User: A phenylalanine on one of the target's helices sits against the first helix of a 94-residue minibinder. The target is a mitochondrial import inner membrane translocase subunit from Adineta ricciae, possibly just one domain of it.

Target sequence: MSLEPGKLDVSQRRQIMTTVQQQLAIQMAQELLQKLSDKCFKACVPKPGGTLSSSEQKCIGQCSDRYMEAWNIVSRAYGERIKREQQRQ

Starting binder: SSEAEIKARYQLLAEVLKQMLRKMPPKERKAILKKAKKQLKKIKSLSELSDFFASLFQLIRQTGPSDSDEEYDDVEEFVDIVVKVLEKVLKRRR

A model of the two together, with the target as the first chain:
Amino acid sequence: MSLEPGKLDVSQRRQIMTTVQQQLAIQMAQELLQKLSDKCFKACVPKPGGTLSSSEQKCIGQCSDRYMEAWNIVSRAYGERIKREQQRQ
Amino acid sequence: SSEAEIKARYQLLAEVLKQMLRKMPPKERKAILKKAKKQLKKIKSLSELSDFFASLFQLIRQTGPSDSDEEYDDVEEFVDIVVKVLEKVLKRRR
Repeated sequence: MSLEPGKLDVSQRRQIMTTVQQQLAIQMAQELLQKLSDKCFKACVPKPGGTLSSSEQKCIGQCSDRYMEAWNIVSRAYGERIKREQQRQ
Repeated sequence: SSEAEIKARYQLLAEVLKQMLRKMPPKERKAILKKAKKQLKKIKSLSELSDFFASLFQLIRQTGPSDSDEEYDDVEEFVDIVVKVLEKVLKRRR
């Protein structure tokens, strides 16, 4: 299979774009999940132990809701950008 | 120790997944958990577990939340499996 972009047909370019979009979405999820973990761990789990207490679980839920809200905003904006790029092509 | 911190961080991620799963429509949640349980059985490293969390997190988010707060027995079972896999992976690192 040729990897030269100038020789790909429309269907092949669409498949490559869909795969790239999915990979970028997963990379964004990994970055946000790491940031969420770092922030909420520091805020909610000062003394790591065997299991998370009920109060720690509640703290984690409240902390993660803030990052989930930001995550939804970024993902919606990213999806809208992809739709505009597909319409231009 | 470093192991205790790693364990706590992954338990935190499991808790986040639990709360996201609770908000999913039950039909879609059941289908996702069925596939996720099969993938969990094959995980043998922290790297694989981290990739699994990221992929599952993204899949849950794409499905969107539900206003229904139905019973969560399937979610609690799933989280128990995640914790057991985490413990198994940590023992293999020793």

How does the pair fit together?

Advisor: That phenylalanine is the target's Phe41, touched by the binder's Glu5, Ala8, Arg9 and Leu12. The binder's first helix continues toward the target's Asp65 and Met68, while its third helix lies over the target's Gln30 and Leu33. All structures and binding outcomes here are computer predictions, not measurements. Substitutions are always in the binder, and each mutant is compared with the incumbent, the best design so far.

User: On the third helix, Arg61 rests against the target's Trp71 and hydrogen-bonds to Ser75. What does p.Arg61Leu do?

Advisor: By the model, this mutant is more likely to bind, and it becomes the incumbent. Leu61 keeps the Trp71 contact without the hydrogen bond, and the binder's Gln58 now reaches the target's Ala29. A compact hydrophobic side chain probably suits the surface around the tryptophan better than a charged one.

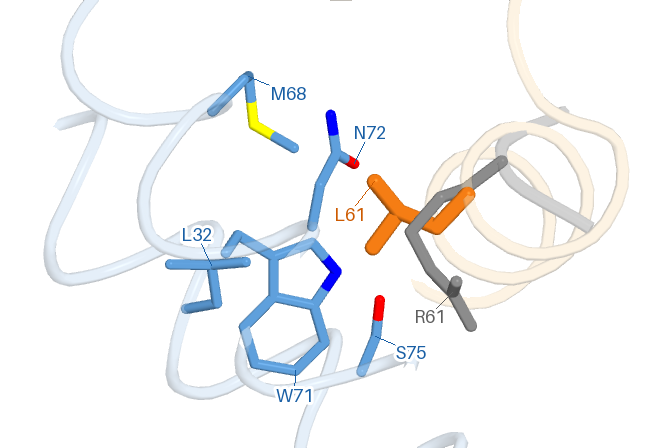
The p.Arg61Leu site near the target's Trp71 and Ser75, with the old side chain gray, the new one orange and target residues blue. These views use one predicted model apiece and draw its polar contacts as dashes; a bond that most other predictions lack is treated as absent in the text.

User: With Leu61 now against the target's Trp71, what about p.Leu61Glu?

Advisor: Predicted binding becomes far less likely, so leucine stays. The model cannot place the mutant with confidence. A carboxylate is costly to strip of water, which may make it a poor neighbor for the aromatic ring.

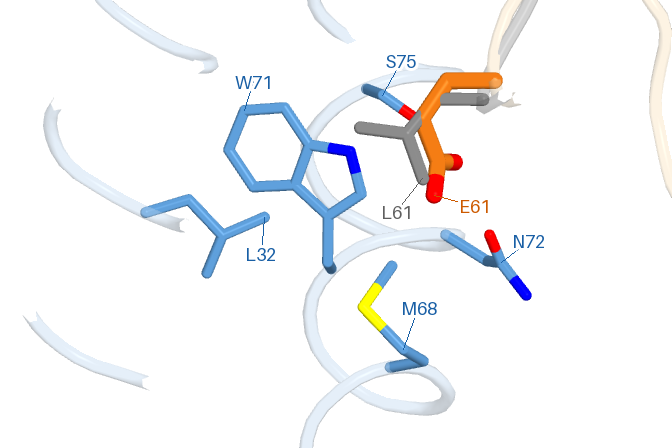
The p.Leu61Glu mutant laid onto the earlier design's pose, near the target's Met68 and Trp71.

User: Glu48, on the same helix, has no consistent contact with the target. Does p.Glu48Asp matter?

Advisor: The modelled chance of binding is about the same, and the incumbent stands. Asp48 finds no regular partner either, as might be expected when an acid away from the interface is merely shortened.

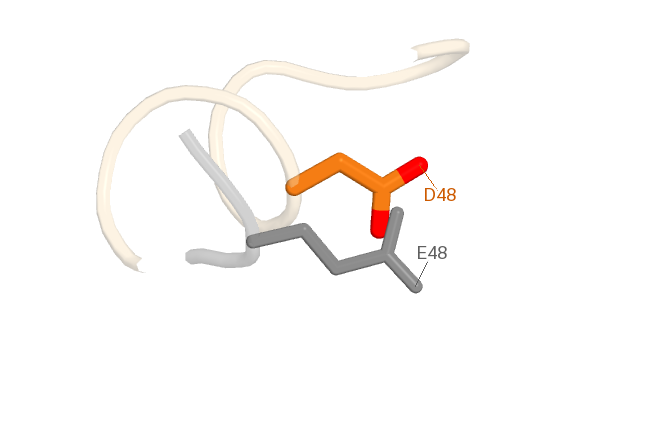
The p.Glu48Asp site, with no target residue close enough to be drawn.

User: Asp51 also lacks a regular partner, whereas Phe57 nestles against the target's Ala29, Leu32, Leu33 and Met68. What if p.Asp51Tyr and p.Phe57Gln come together?

Advisor: The model makes that mutant far less likely to bind, and neither substitution is kept. No reliable pose emerges. Putting a polar amide on a hydrophobic patch is a plausible cause, but the tyrosine's effect cannot be separated out.

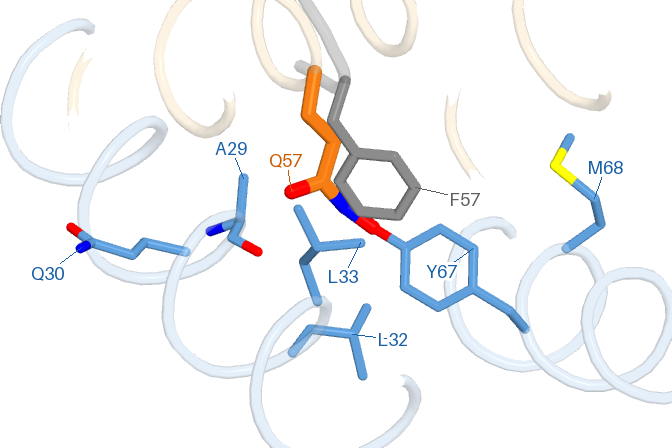
The p.Phe57Gln site, with the target's Ala29, Leu32, Leu33 and Met68.

User: On the first helix, Lys23 forms a salt bridge with the target's Asp65. How does p.Lys23Gln fare?

Advisor: It is less likely to bind, by the model, so lysine remains. Gln23 hydrogen-bonds to the target's Asn72 instead, and the binder's Ala8, Gln19 and Gln58 lose touch with the target's Pro48, Gly61 and Ala29, respectively. A neutral hydrogen bond apparently does not replace the charge pair.

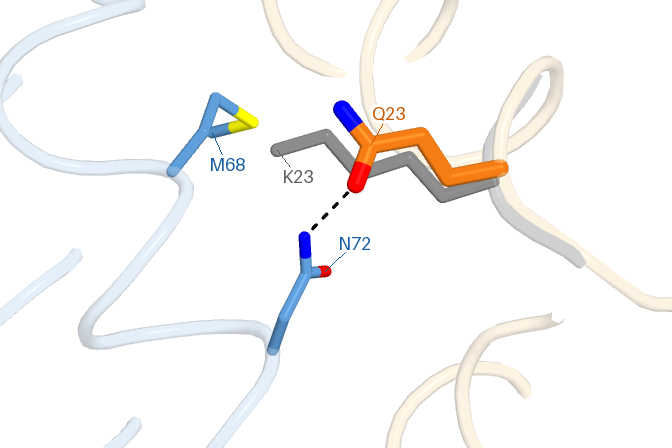
The p.Lys23Gln site near the target's Met68 and Asn72, with the old binder laid onto the new pose.

User: Glu15 lies against the target's Gln57 and Ile60. What follows from p.Glu15Asp?

Advisor: Binding is predicted to be far less likely, and the substitution is dropped. The mutant has no dependable pose. Aspartate may offer too little nonpolar surface to Ile60 while holding its charge close by, and it also tends to destabilize helices.

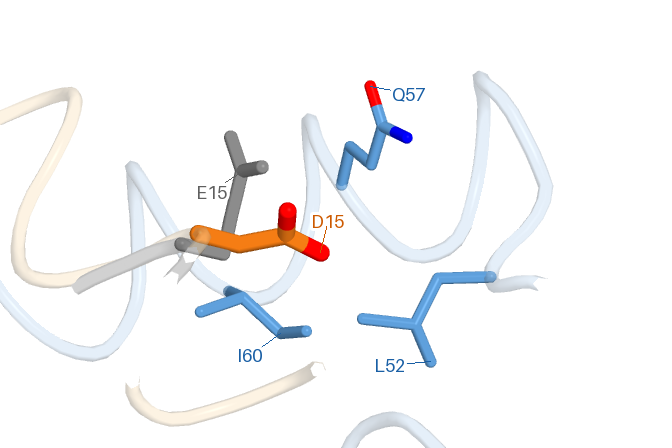
The p.Glu15Asp mutant laid onto the earlier design's pose, beside the target's Leu52, Gln57 and Ile60.

User: Ala8 touches the target's Phe41 and Pro48. And p.Ala8Phe?

Advisor: The model rates it less likely to bind, leaving the incumbent in place. Phe8 meets the target's Cys40, Phe41, Cys44, Val45 and Ile60, but the binder shifts. Its Leu12 trades the target's Cys40 for Cys63 and Ser64, and its Glu15 reaches Ser64. Its Arg9 and Gln11 come off the target's Phe41 and Leu52. The rigid ring seems to make room by displacing its neighbors.

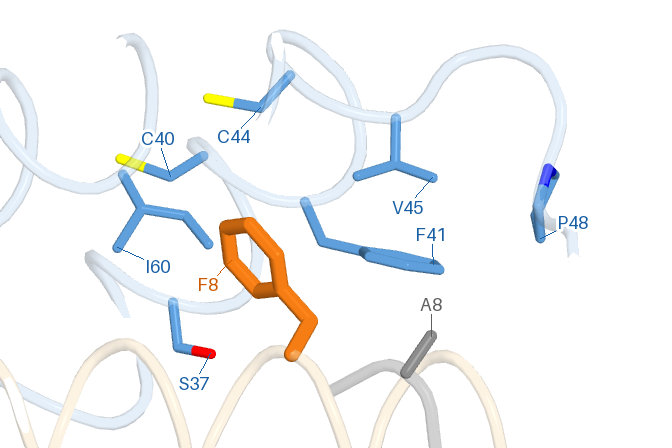
The p.Ala8Phe site among the target's Cys40, Phe41, Cys44, Val45 and Ile60.

User: Back at Lys23 and its salt bridge to the target's Asp65, what does p.Lys23Arg do?

Advisor: This mutant comes out less likely to bind in the prediction and is set aside. Arg23 only grazes Asp65. Since glutamine also gives up the bridge, the position seems to need a positive charge placed as lysine places it.

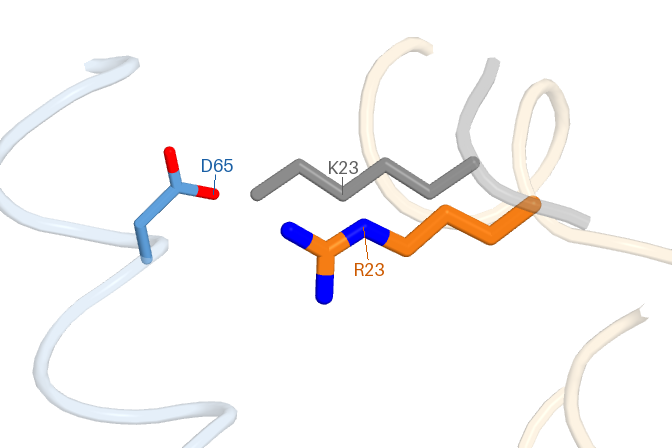
The p.Lys23Arg site beside the target's Asp65.

User: Leu13 contacts the target's Leu33 and Ser37, and Phe53 just brushes Leu33. What about p.Leu13Gln with p.Phe53Leu?

Advisor: Together they make the binder more likely to bind, by the model, and both join Leu61 in the new incumbent. Gln13 keeps the Leu33 contact but not the one with Ser37, and Leu53 remains at the fringe. The contacts do not explain the gain, and neither substitution can be credited alone.

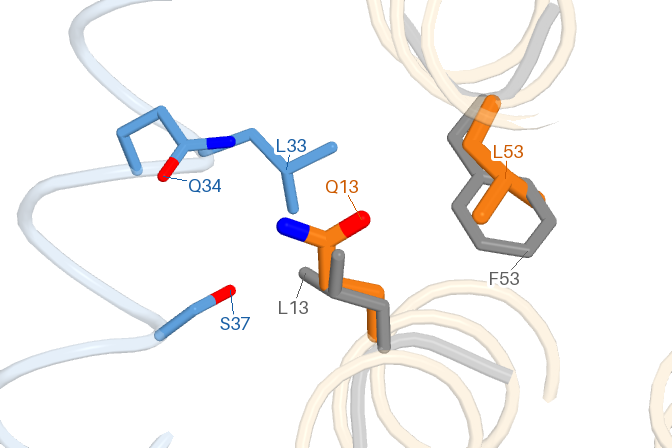
The p.Leu13Gln and p.Phe53Leu sites, with the target's Leu33, Gln34 and Ser37.

User: Glu5 leans on the target's Phe41. How does p.Glu5Leu compare?

Advisor: The computed likelihood of binding falls, so glutamate stays. Leu5 touches Phe41 and adds the target's Pro48, which leaves the decline unexplained by contacts. Possibly an acid suits the start of the helix better.

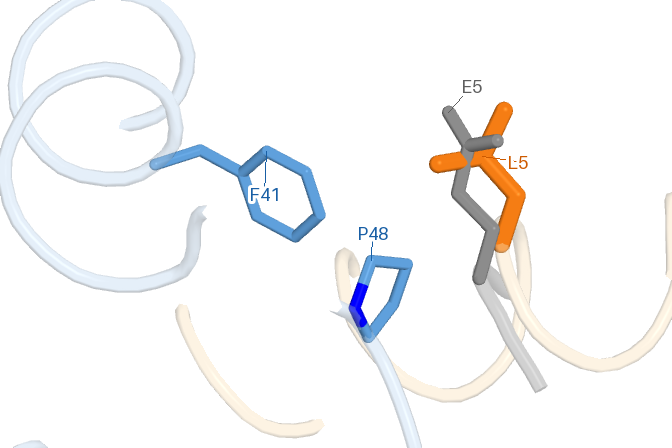
The p.Glu5Leu site near the target's Phe41 and Pro48.

User: Leu12 sits among the target's Ser37, Cys40, Phe41 and Ile60. What happens with p.Leu12Ala?

Advisor: It is about as likely to bind, by the model, and the incumbent keeps leucine. Ala12 touches only Phe41, which the binder's Glu5 no longer reaches. Meanwhile the binder's Lys7 hydrogen-bonds to the target's Thr51, and its Val16 gains the target's Leu33 and Ser37. Those contacts may compensate.

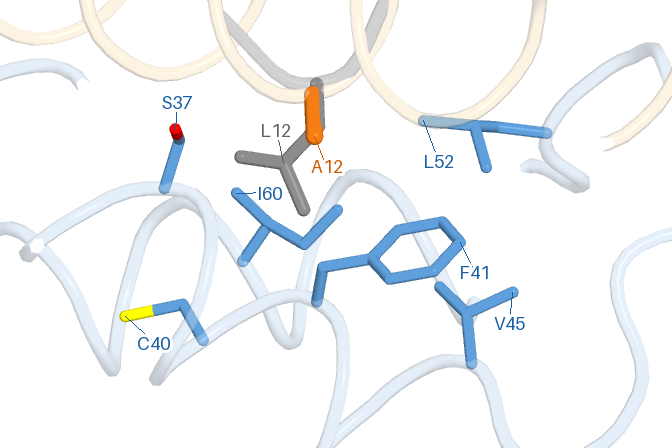
The p.Leu12Ala site, with the target's Ser37, Cys40, Phe41 and Ile60.

User: A turn further along, Val16 meets the target's Leu36 and Ser64. What of p.Val16Glu?

Advisor: The prediction makes binding far less likely, and valine is retained. Glu16 contacts the target's Leu36 and Ser37 and hydrogen-bonds to the serine. That bond probably cannot repay the cost of burying a charge beside a leucine.

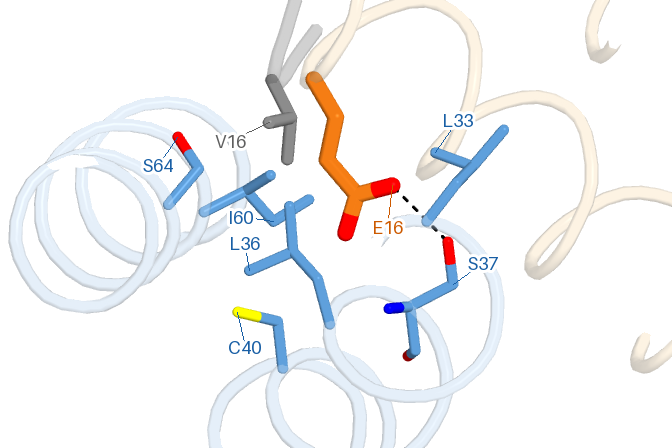
The p.Val16Glu site among the target's Leu36, Ser37 and Ser64.

User: In this incumbent, Phe57 rests on the target's Ala29, Leu32 and Leu33. What does p.Phe57Trp bring?

Advisor: A mutant far less likely to bind, by the model, so phenylalanine stays. Trp57 keeps those contacts and hydrogen-bonds to the Ala29 backbone, but the binder's Gln58 loses the target's Ala25. The larger ring may keep the third helix from seating properly, though the contacts only partly account for so large a drop.

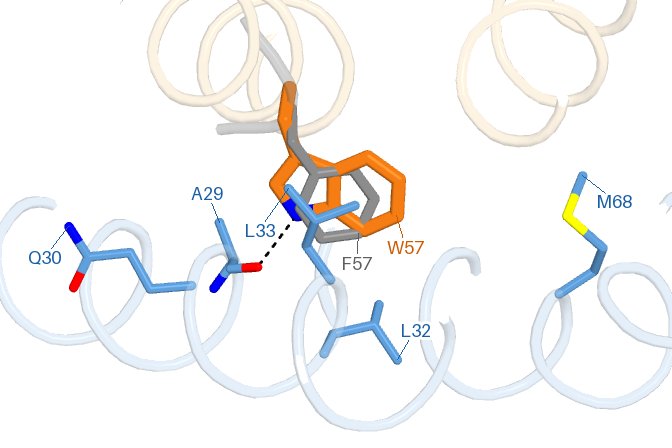
The p.Phe57Trp site against the target's Ala29, Leu32 and Leu33.

User: Gln11 hydrogen-bonds to the backbone of Gly50 and Leu52 in a target loop, and lies against Leu52. What about p.Gln11Gly?

Advisor: Modelled binding is far less likely, and the incumbent holds. Gly11 hardly reaches Leu52, and the hydrogen bonds are gone. Losing this grip on the loop probably matters, and glycine may loosen the helix too.

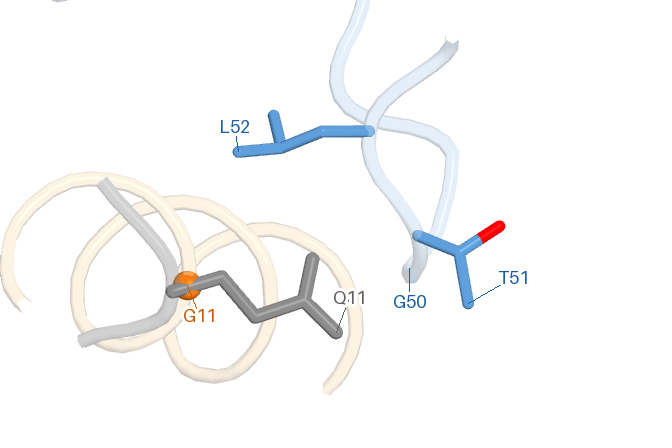
The p.Gln11Gly site beside the target's Gly50, Thr51 and Leu52.

User: Ala8 now touches just the target's Phe41. How does p.Ala8Met do?

Advisor: The model finds it no more or less likely to bind, so alanine remains. Met8 extends from Phe41 to the target's Pro48, Gly49, Thr51 and Leu52. A flexible chain can apparently fit where the rigid phenylalanine shifts the pose, but the added contact brings no evident benefit.

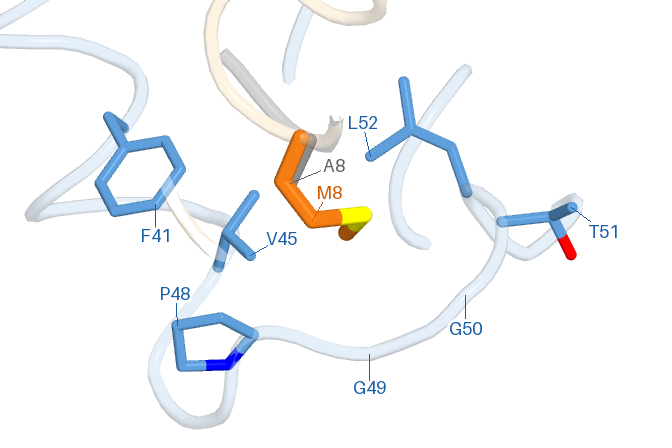
The p.Ala8Met site, with the target's Phe41 and the loop from Pro48 to Leu52.

User: Glu15 still lies against the target's Gln57 and Ile60. And p.Glu15Thr?

Advisor: The predicted chance of binding is essentially unchanged, and glutamate is kept. Thr15 touches the same residues, so neither negative charge nor length looks essential. Threonine's methyl group and glutamate's methylenes may supply nonpolar surface that aspartate lacks.

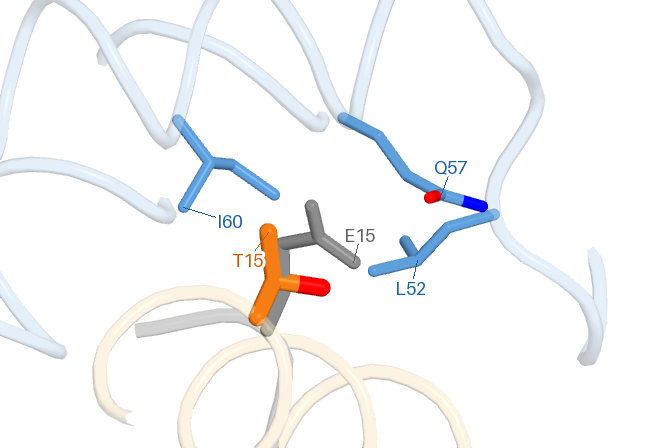
The p.Glu15Thr site beside the target's Gln57 and Ile60.

User: Leu53 skims the target's Leu33, and Ala54 sits on Gln30. What do p.Leu53Glu and p.Ala54Gly do together?

Advisor: They leave the binder less likely to bind, by the model, and are not carried forward. Glu53 only brushes Leu33, as Gly54 does Ala29, Gln30 and Leu33. The binder's Phe57 gains the target's Met68, while its Gln13 loses Leu33. The new charge, the missing methyl group or a floppier helix could each be responsible.

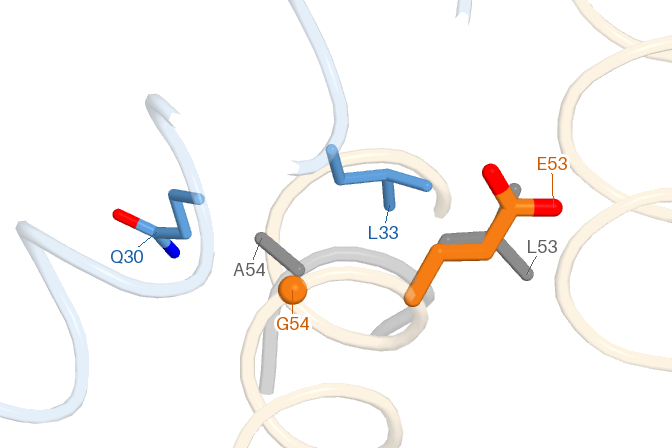
The p.Ala54Gly and p.Leu53Glu sites near the target's Gln30 and Leu33.

User: Gln19 rests against the target's Gly61. What does p.Gln19Asn do?

Advisor: The model finds this mutant more likely to bind, and it takes over as the incumbent. Asn19 hydrogen-bonds to the target's Ser64 and Asp65. The shorter side chain seems to put its amide at a suitable distance from both.

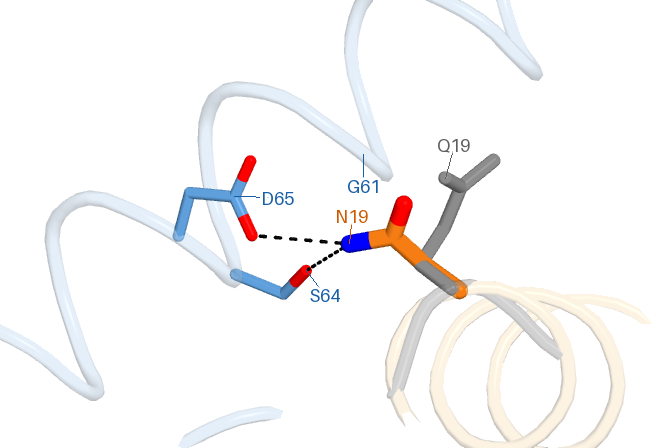
The p.Gln19Asn site, with the target's Gly61, Ser64 and Asp65.

User: Where does that leave the binder?

Advisor: That mutant is the best overall, carrying p.Leu13Gln, p.Gln19Asn, p.Phe53Leu and p.Arg61Leu. By the model, it is far more likely to bind than the starting design, and its interface is predicted with confidence.

Final binder: SSEAEIKARYQLQAEVLKNMLRKMPPKERKAILKKAKKQLKKIKSLSELSDFLASLFQLILQTGPSDSDEEYDDVEEFVDIVVKVLEKVLKRRR

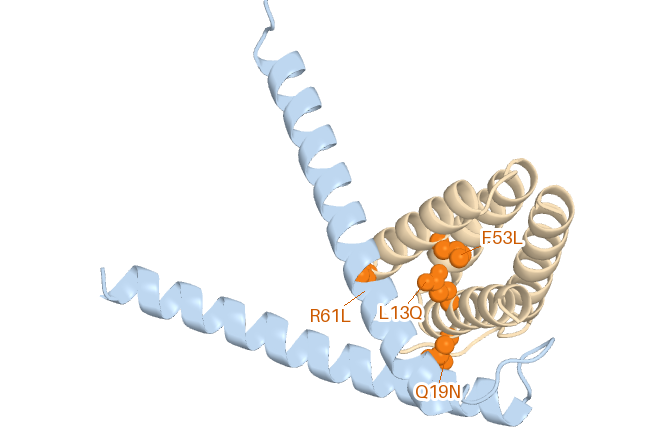
The whole final complex, with the target pale blue, the binder pale orange and side chains that differ from the start as orange spheres.

User: So what does this target want from a binder?

Advisor: The predictions favor a hydrophobic center with well-placed polar groups around it. On the binder's first helix, that means Gln11 to grip the target's loop backbone at Leu52, a small nonpolar Val16, Asn19 for the target's Ser64 and Asp65, and Lys23 to pair with Asp65. The binder's Arg9 also forms a salt bridge with the target's Asp38, though no mutant tests it.

On the third helix, they favor Phe57 against the target's Ala29, Leu32 and Leu33. Leucine is preferred at binder position 61, although its Trp71 contact is not a feature of the final interface. Gln13 and Leu53 are supported only as a pair. There is latitude for methionine at binder position 8, alanine at 12, threonine at 15 and aspartate at 48.

The predictions argue against glutamate at binder positions 16 and 61, aspartate at 15, glycine at 11, leucine at 5, and glutamine or arginine at 23. They also disfavor added ring bulk, whether phenylalanine at 8 or tryptophan at 57. On this surface, extra contacts alone do not make predicted binding more likely.